An antibody Fv against a Mor transcription activator domain

The target is a Mor transcription activator domain-containing protein from Clostridiaceae, a bacterial family. The binder is an antibody Fv, a heavy chain (HC) paired with a light chain (LC). Both the structures and the shifts in binding described here are computed; none has been measured.

Target sequence: MASIPFYEVKEVIGEEAAQKMMEAFPCTNIYIPNRMPEFPDNETRNQYIKNLFFNSAKSVNEIADRFGLSIDRVRKIINE

Starting design, both chains: VH: EVQLLESGGGLVQPGGSLRLSCAVSGITSSDYFDNWVRQAPGKGLEWIGIISREGLAAYATWAKGRFTISRDNSKNTVYLQMNSLRAEDTAVYYCARSNVRDGGVSELNLWGQGTLVTVSS VL: DIQMTQSPSSVSASVGDRVTITCQSSPSSSITYVSWYQQKPGKAPKLLIYETSSLQSGVPSRFSGSGSGTDFTLTISSLQPEDFATYYCGGRDWVDVTYTFGGGTKVEIK

Residues are numbered sequentially along each chain. How does the starting design sit? It covers a largely helical face of the target. HC F33, I50, S52, L56 and A58 gather around target F53 and F54, with L56 also reaching R75 and I78. The backbone of HC A57 hydrogen-bonds to target N79, and HC K64 sits near target K50, a like charge, while its side chain bonds to the backbone of E80. HC V100 lies against target A57, and HC V105 pairs backbone to backbone with N55. From the light chain, the loop from R92 to V97 runs along Q47, K50, N51, F54, N55 and S56. Each trial below edits the running best, which at first is this design.

1. In a hypothetical where the starting design acquires LC W94->N, which direction would binding move? Upward, most likely, by the model's prediction. W94 is in the third light-chain loop, where its broad aromatic side chain lies against target N51, N55 and S56 while its backbone hydrogen-bonds to N51. N94 gives up all that side-chain packing and keeps the backbone bond. Perhaps a small polar side chain simply suits this polar patch better than a large aromatic one. N94 is carried forward.

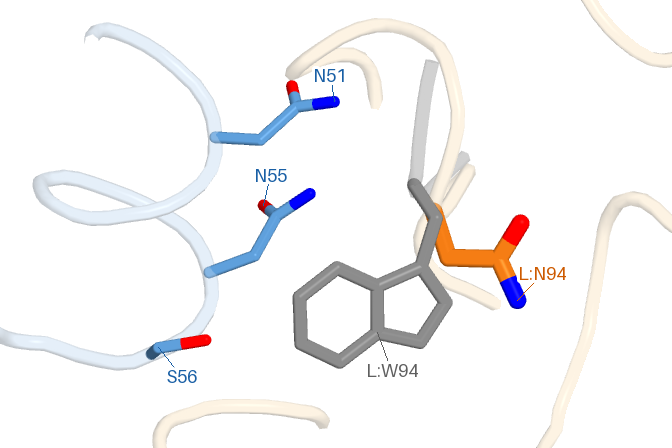
LC W94->N beside target N51, N55 and S56, with the old side chain in gray, the new one in orange and the target's residues in blue. Each close-up shows one of several predicted models, with close polar atoms joined by dashes; the text follows the consensus of the predictions, so the two can differ.

2. Would the HC V100->G/LC R92->S variant hurt the binder's grip on the target? Yes, it is predicted to weaken binding severely relative to the running best. HC V100, in the third heavy-chain loop, lies against target A57; LC R92 lies against target N55. With both edits in place, the model settles on no trustworthy pose, so there are no new contacts to read. Glycine has no side chain to fill valine's place, and serine is much shorter than arginine, so lost packing is a plausible cause. The two edits can't be separated. The running best stays.

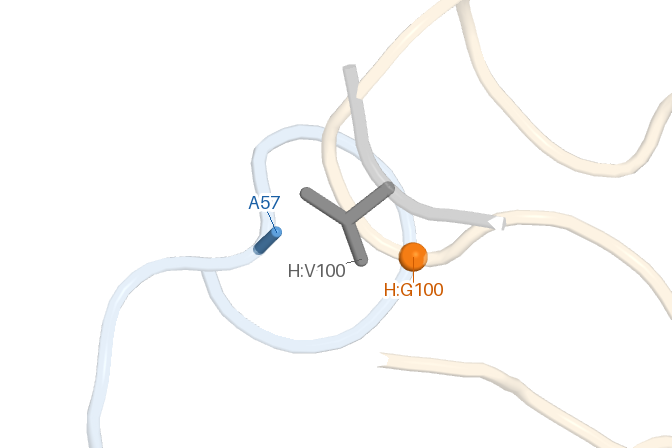
HC V100->G beside target A57.

3. Summarise the binding consequence of the HC A57->L/LC N94->Q variant for the target. Sharply reduced binding, as modelled. In the running best, HC A57, in the second heavy-chain loop, and LC N94 each offer a backbone hydrogen bond, to target N79 and N51 respectively. Both replacements are bulkier than what they replace, and the predicted placement becomes unreliable. Crowding may be the trouble, though the pair doesn't say at which position. Neither edit is kept.

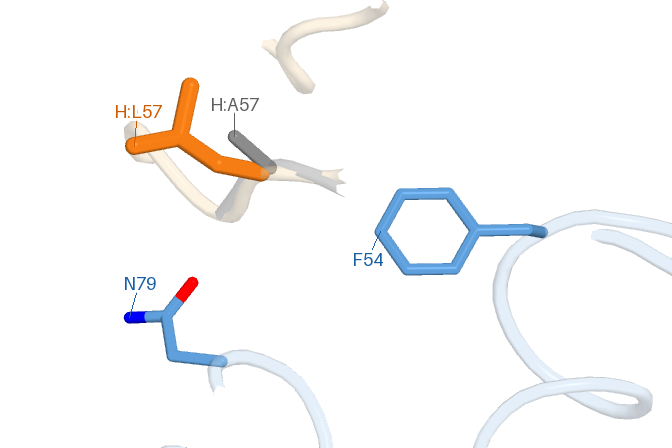
HC A57->L beside target F54 and N79.

4. With respect to the target, would you kindly let me know whether the HC F33->T/HC G55->A variant is predicted to be an improvement on the running best? No, a step backward, and a large one. HC F33, in the first heavy-chain loop, packs against target F53, F54 and A57, whereas G55 only grazes N79. No dependable pose survives the double edit. Threonine is smaller than phenylalanine and not aromatic, so a poorer match to the two target phenylalanines is a reasonable suspicion, but G55->A came along and may share the blame. F33 and G55 remain.

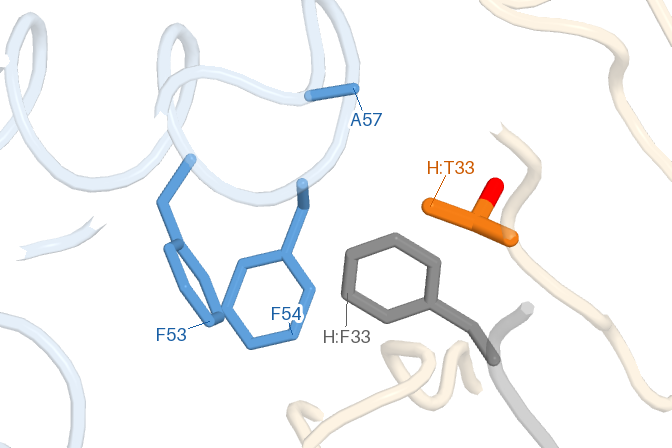
HC F33->T beside target F53, F54 and A57.

5. Is HC I50->D/LC V95->Y deleterious to binding of the target? Yes, strongly deleterious, according to the prediction. HC I50 is a greasy side chain resting on target F54; LC V95 contributes backbone hydrogen bonds to Q47 and N51. After the edits the model can't place the binder with confidence. Aspartate would set a negative charge against an aromatic ring, which probably costs something, while tyrosine adds bulk in the light-chain loop. Which matters more is left open, and the running best is unchanged.

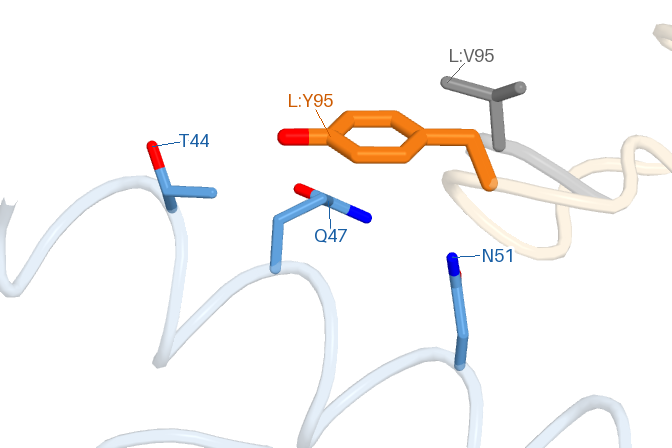
LC V95->Y near target T44, Q47 and N51, with the variant laid onto the earlier design's pose.

6. What's the verdict on HC F33->S/HC S52->Y? Unfavourable, with far weaker binding predicted. Before the edits, F33 packs on target F53, F54 and A57, and S52 touches F53. Afterwards, the pose is too uncertain to interpret. The pair takes the aromatic ring away from position 33 and puts one at position 52, and the swap evidently doesn't balance. Serine, like threonine in trial 4, is small and polar, which may leave the phenylalanines poorly covered. Still, the bulkier Y52 could be at fault too. Both edits are dropped.

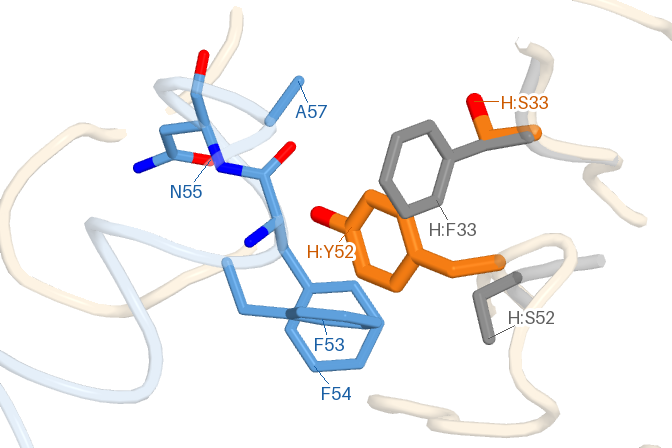
HC F33->S and S52->Y near target F53, F54, N55 and A57, with the variant laid onto the earlier design's pose.

7. Suppose the running best acquires LC V97->P: which direction would binding move? Downward, most likely, in the model's estimate. V97 sits at the end of the third light-chain loop and packs on target K50, N51 and F54. P97 keeps its touch on K50 and F54 but loses N51. This edit stands alone, so the plain decline belongs to it. Proline is also nonpolar, so greasiness isn't the issue; the lost contact with N51 may be part of the cost. V97 stays.

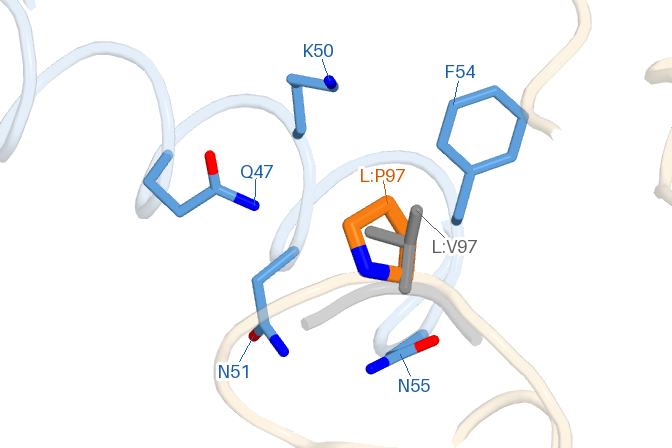
LC V97->P near target Q47, K50, N51, F54 and N55.

8. Would putting HC I50->N/LC R92->E into the running best hurt the binder's grip on the target? Yes, binding is expected to weaken greatly. I50 packs on target F54, and R92 on target N55. With the edits, no pose can be trusted. Asparagine is polar where isoleucine is greasy, a likely mismatch for F54, and glutamate reverses the charge at position 92. Each is a possible culprit and neither is isolated. The running best carries on as before.

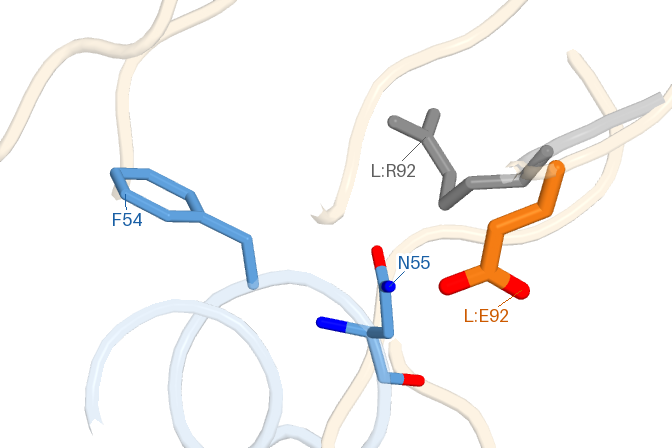
LC R92->E near target F54 and N55, with the variant laid onto the earlier design's pose.

9. Summarise the binding consequence of the HC F33->Y/LC D96->I variant for the target. Enhanced binding, by prediction. Y33 keeps the packing of F33 on target F53, F54 and A57, and its side chain adds a hydrogen bond to the backbone of F53. On the light chain, D96 had a backbone hydrogen bond to N55; I96 loses it and packs on Q47 instead. HC V105 also gains packing on F54, N55 and A57. Tyrosine plausibly helps by staying aromatic while adding a polar group, but the gain belongs to the pair. Both edits join N94 in the running best.

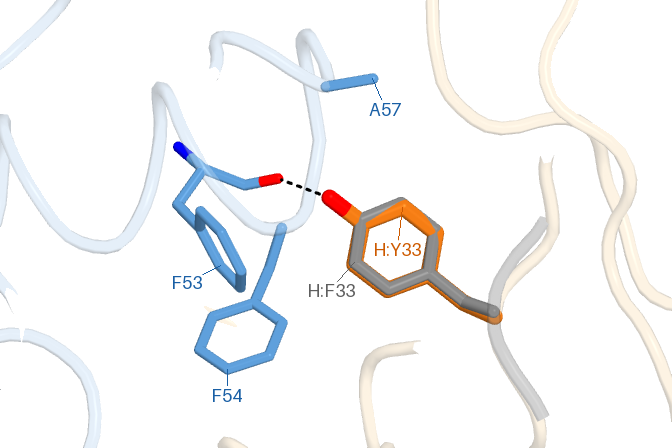
HC F33->Y beside target F53, F54 and A57.

10. Might LC N94->Q/LC V97->N be predicted to improve on the running best? No, a step backward, and a steep one. Q94 holds the backbone hydrogen bond to target N51 and adds one to N55, and the backbone of I96 picks up a bond to Q47. N97, however, keeps only F54, where V97 packed on both K50 and F54. So the count of hydrogen bonds rises while predicted binding falls. A polar side chain in valine's greasy spot may be the problem, though the longer Q94 could contribute. N94 and V97 remain.

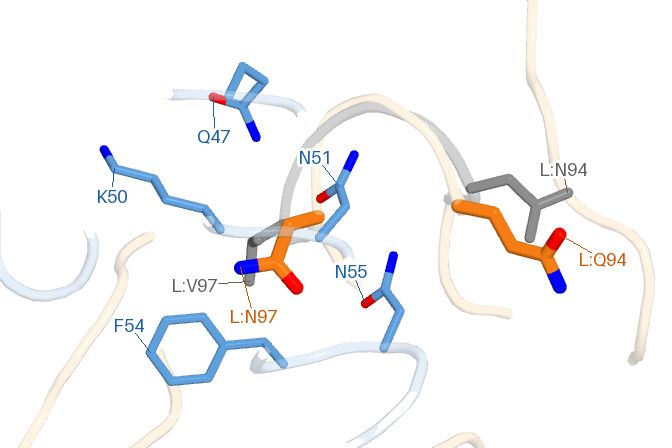
LC N94->Q and V97->N near target Q47, K50, N51, F54 and N55.

11. Is HC Y33->F/HC L56->Y deleterious to binding of the target? Yes, very much so, the model suggests. F33 packs as Y33 did but lacks the side-chain hydrogen bond to the backbone of F53. Y56 keeps L56's contacts with F53, R75, I78 and N79, and even gains a hydrogen bond to R75. Elsewhere, HC A57 loses its backbone bond to N79, and HC V105 its packing on F54 and N55. Perhaps the bulkier Y56 disturbs its neighbours, but the edits are not separated. Y33 and L56 stay.

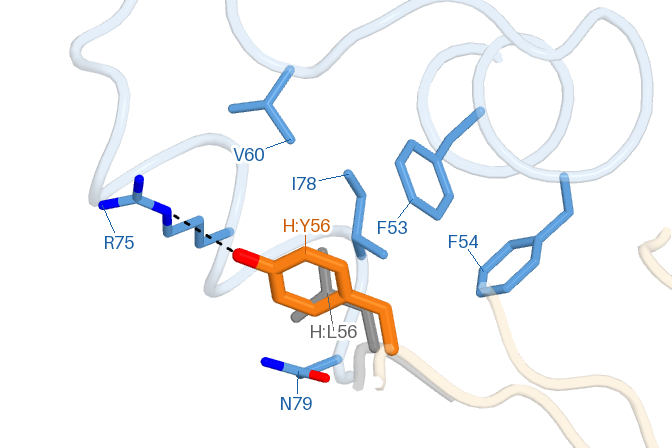
HC L56->Y near target F53, F54, V60, R75, I78 and N79.

12. What's the verdict on LC Q56->E/LC V95->S? Favourable: binding is predicted to improve. Residue 56, in the second light-chain loop, has no steady target contact before or after. At position 95, valine only skims Q47 and N51, while S95 makes a backbone hydrogen bond to N51. The backbone of I96 regains a bond to N55, though HC V105 gives up its packing on F54, N55 and A57. A small polar serine may suit this polar stretch better than valine, but E56 can't be ruled out as a contributor. Both edits are carried forward.

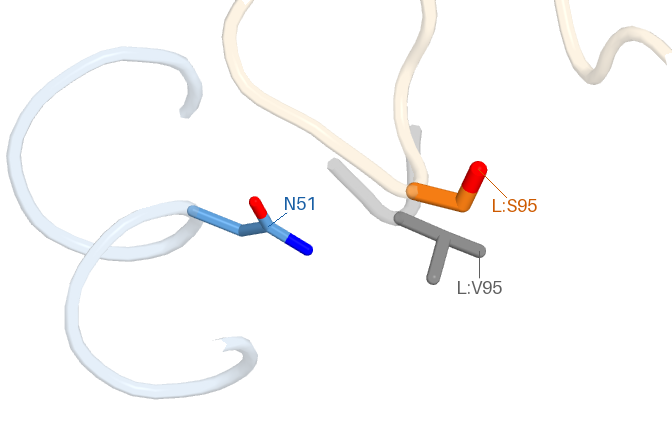
LC V95->S beside target N51.

13. If the running best acquires HC A57->D, where does binding go? Downward, most likely, in the computed picture. The backbone hydrogen bond from position 57 to target N79 is intact, so the listed contacts don't explain the loss. What does change is the side chain, from a small neutral one to a negatively charged one, and that charge may be unwelcome here. As a lone edit, A57->D owns the plain decline. A57 stays.

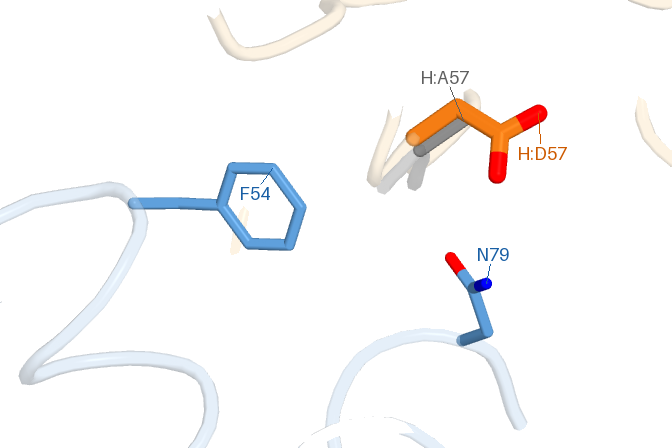
HC A57->D beside target F54 and N79.

14. Would the HC R53->E/HC N99->S variant hurt the binder's grip on the target? No, binding should hold steady, as far as the model can tell. Neither position has a steady target contact before or after, even though R53->E reverses a charge. HC V105 does regain its packing on target F54, N55 and A57, yet predicted binding barely moves. Distance from the target is the simplest reading of this neutrality. The running best is left as it is.

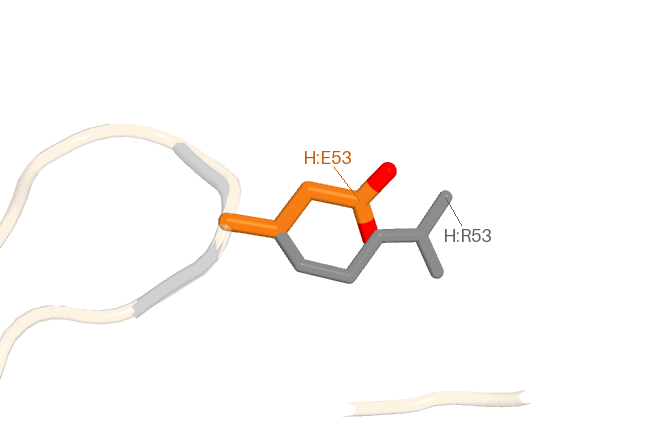
HC R53->E, with no target residue close enough to be drawn.

15. Summarise the binding consequence of the HC A57->T/LC Y33->E variant for the target. Essentially unaltered binding, on the prediction. T57 keeps the backbone hydrogen bond to target N79, and its side chain adds another to the same residue. LC residue 33, in the first light-chain loop, has no steady target contact either way, while LC I96 loses its backbone bond to N55. Threonine is only modestly larger than alanine and uncharged, which may be why it is tolerated, although a small gain and a small loss could be cancelling. Neither edit is adopted.

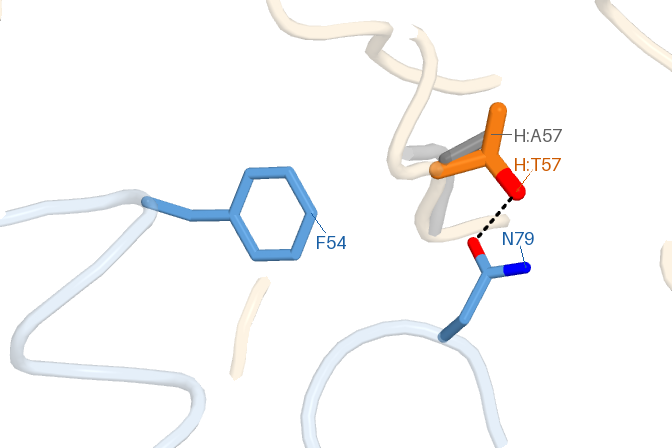
HC A57->T beside target F54 and N79, with the old binder laid onto the new pose.

16. With respect to the target, is the HC A57->H/LC R92->T variant predicted to be an improvement on the running best? No, a step backward, and a big one. Yet H57 keeps the backbone hydrogen bond to N79, and T92 still packs on N55, so these contacts leave the size of the drop unexplained. Histidine is considerably bulkier than alanine, and threonine lacks arginine's positive charge; either could matter. A57 and R92 remain.

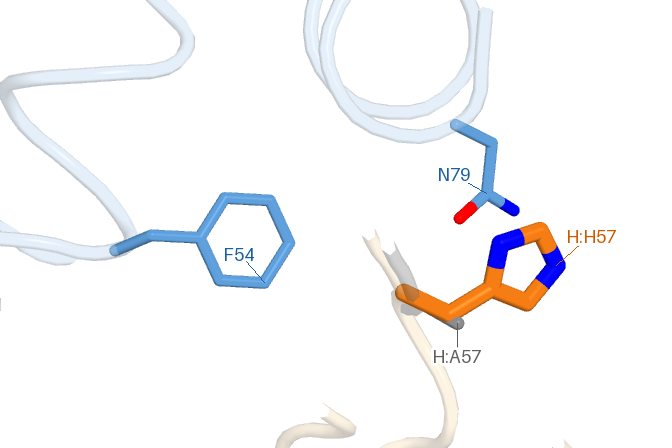
HC A57->H beside target F54 and N79.

17. Is HC I50->V/LC V97->E deleterious to binding of the target? Yes, severely, in the model's view. I50 packs on target F54, and V97 on K50 and F54. No reliable pose remains afterwards. Valine is a mild change from isoleucine, so the charged glutamate in a greasy spot looks the likelier cause, even with the positive K50 nearby. That is an inference, since the edits came together. The running best stands.

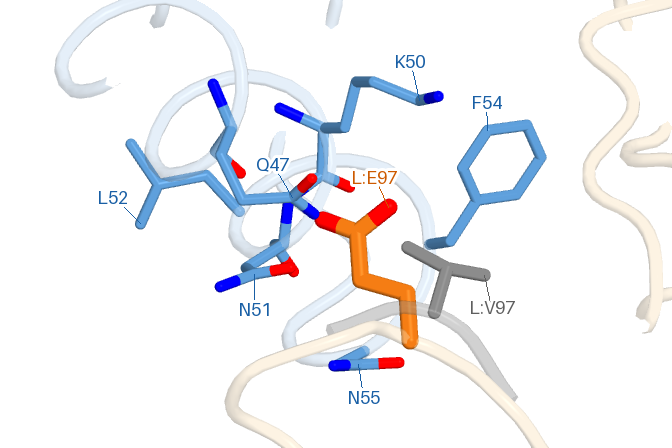
LC V97->E near target Q47, K50, N51, L52, F54 and N55, with the variant laid onto the earlier design's pose.

The overall best is therefore the design from trial 12. It differs from the start by HC F33->Y and LC Q56->E, W94->N, V95->S and D96->I. Its predicted binding is far better than the starting design's, and its modelled interface is held with moderate confidence.

Final design, both chains: VH: EVQLLESGGGLVQPGGSLRLSCAVSGITSSDYYDNWVRQAPGKGLEWIGIISREGLAAYATWAKGRFTISRDNSKNTVYLQMNSLRAEDTAVYYCARSNVRDGGVSELNLWGQGTLVTVSS VL: DIQMTQSPSSVSASVGDRVTITCQSSPSSSITYVSWYQQKPGKAPKLLIYETSSLESGVPSRFSGSGSGTDFTLTISSLQPEDFATYYCGGRDNSIVTYTFGGGTKVEIK

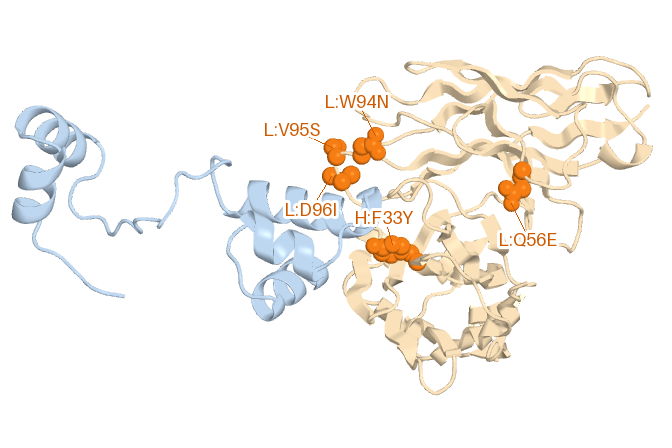
The whole final complex, with the target in pale blue, the binder in pale orange and the side chains that differ from the start as orange spheres.

What, then, does this target want from a binder? The predictions favor an aromatic side chain at HC 33 against target F53 and F54, with tyrosine in the best design; serine and threonine there appear only in failing pairs. They favor a greasy residue at HC 50, where every replacement tried, polar or not, came in a pair that lost badly. Leucine at HC 56 is best left alone, with the caution that tyrosine was tried only alongside another edit.

HC 57 should stay small and uncharged: alanine serves, threonine is tolerated in a pair, aspartate alone costs binding, and leucine and histidine sit in pairs that fall far. On the light chain, position 97 favors valine. Proline alone weakens binding, and asparagine and glutamate occur in much worse pairs. Position 94 favors the compact, polar asparagine over tryptophan, and glutamine gives no sign of helping. Serine at 95 and isoleucine at 96 belong to winning pairs, so their separate worth is unsettled. Arginine at 92 is the cautious choice, since every pair that replaced it fared far worse.

Contacts alone are a poor guide, because some variants keep or gain hydrogen bonds and are still predicted to bind less well. Above all, avoid putting polar or charged groups against F54, and avoid bulk beside N79.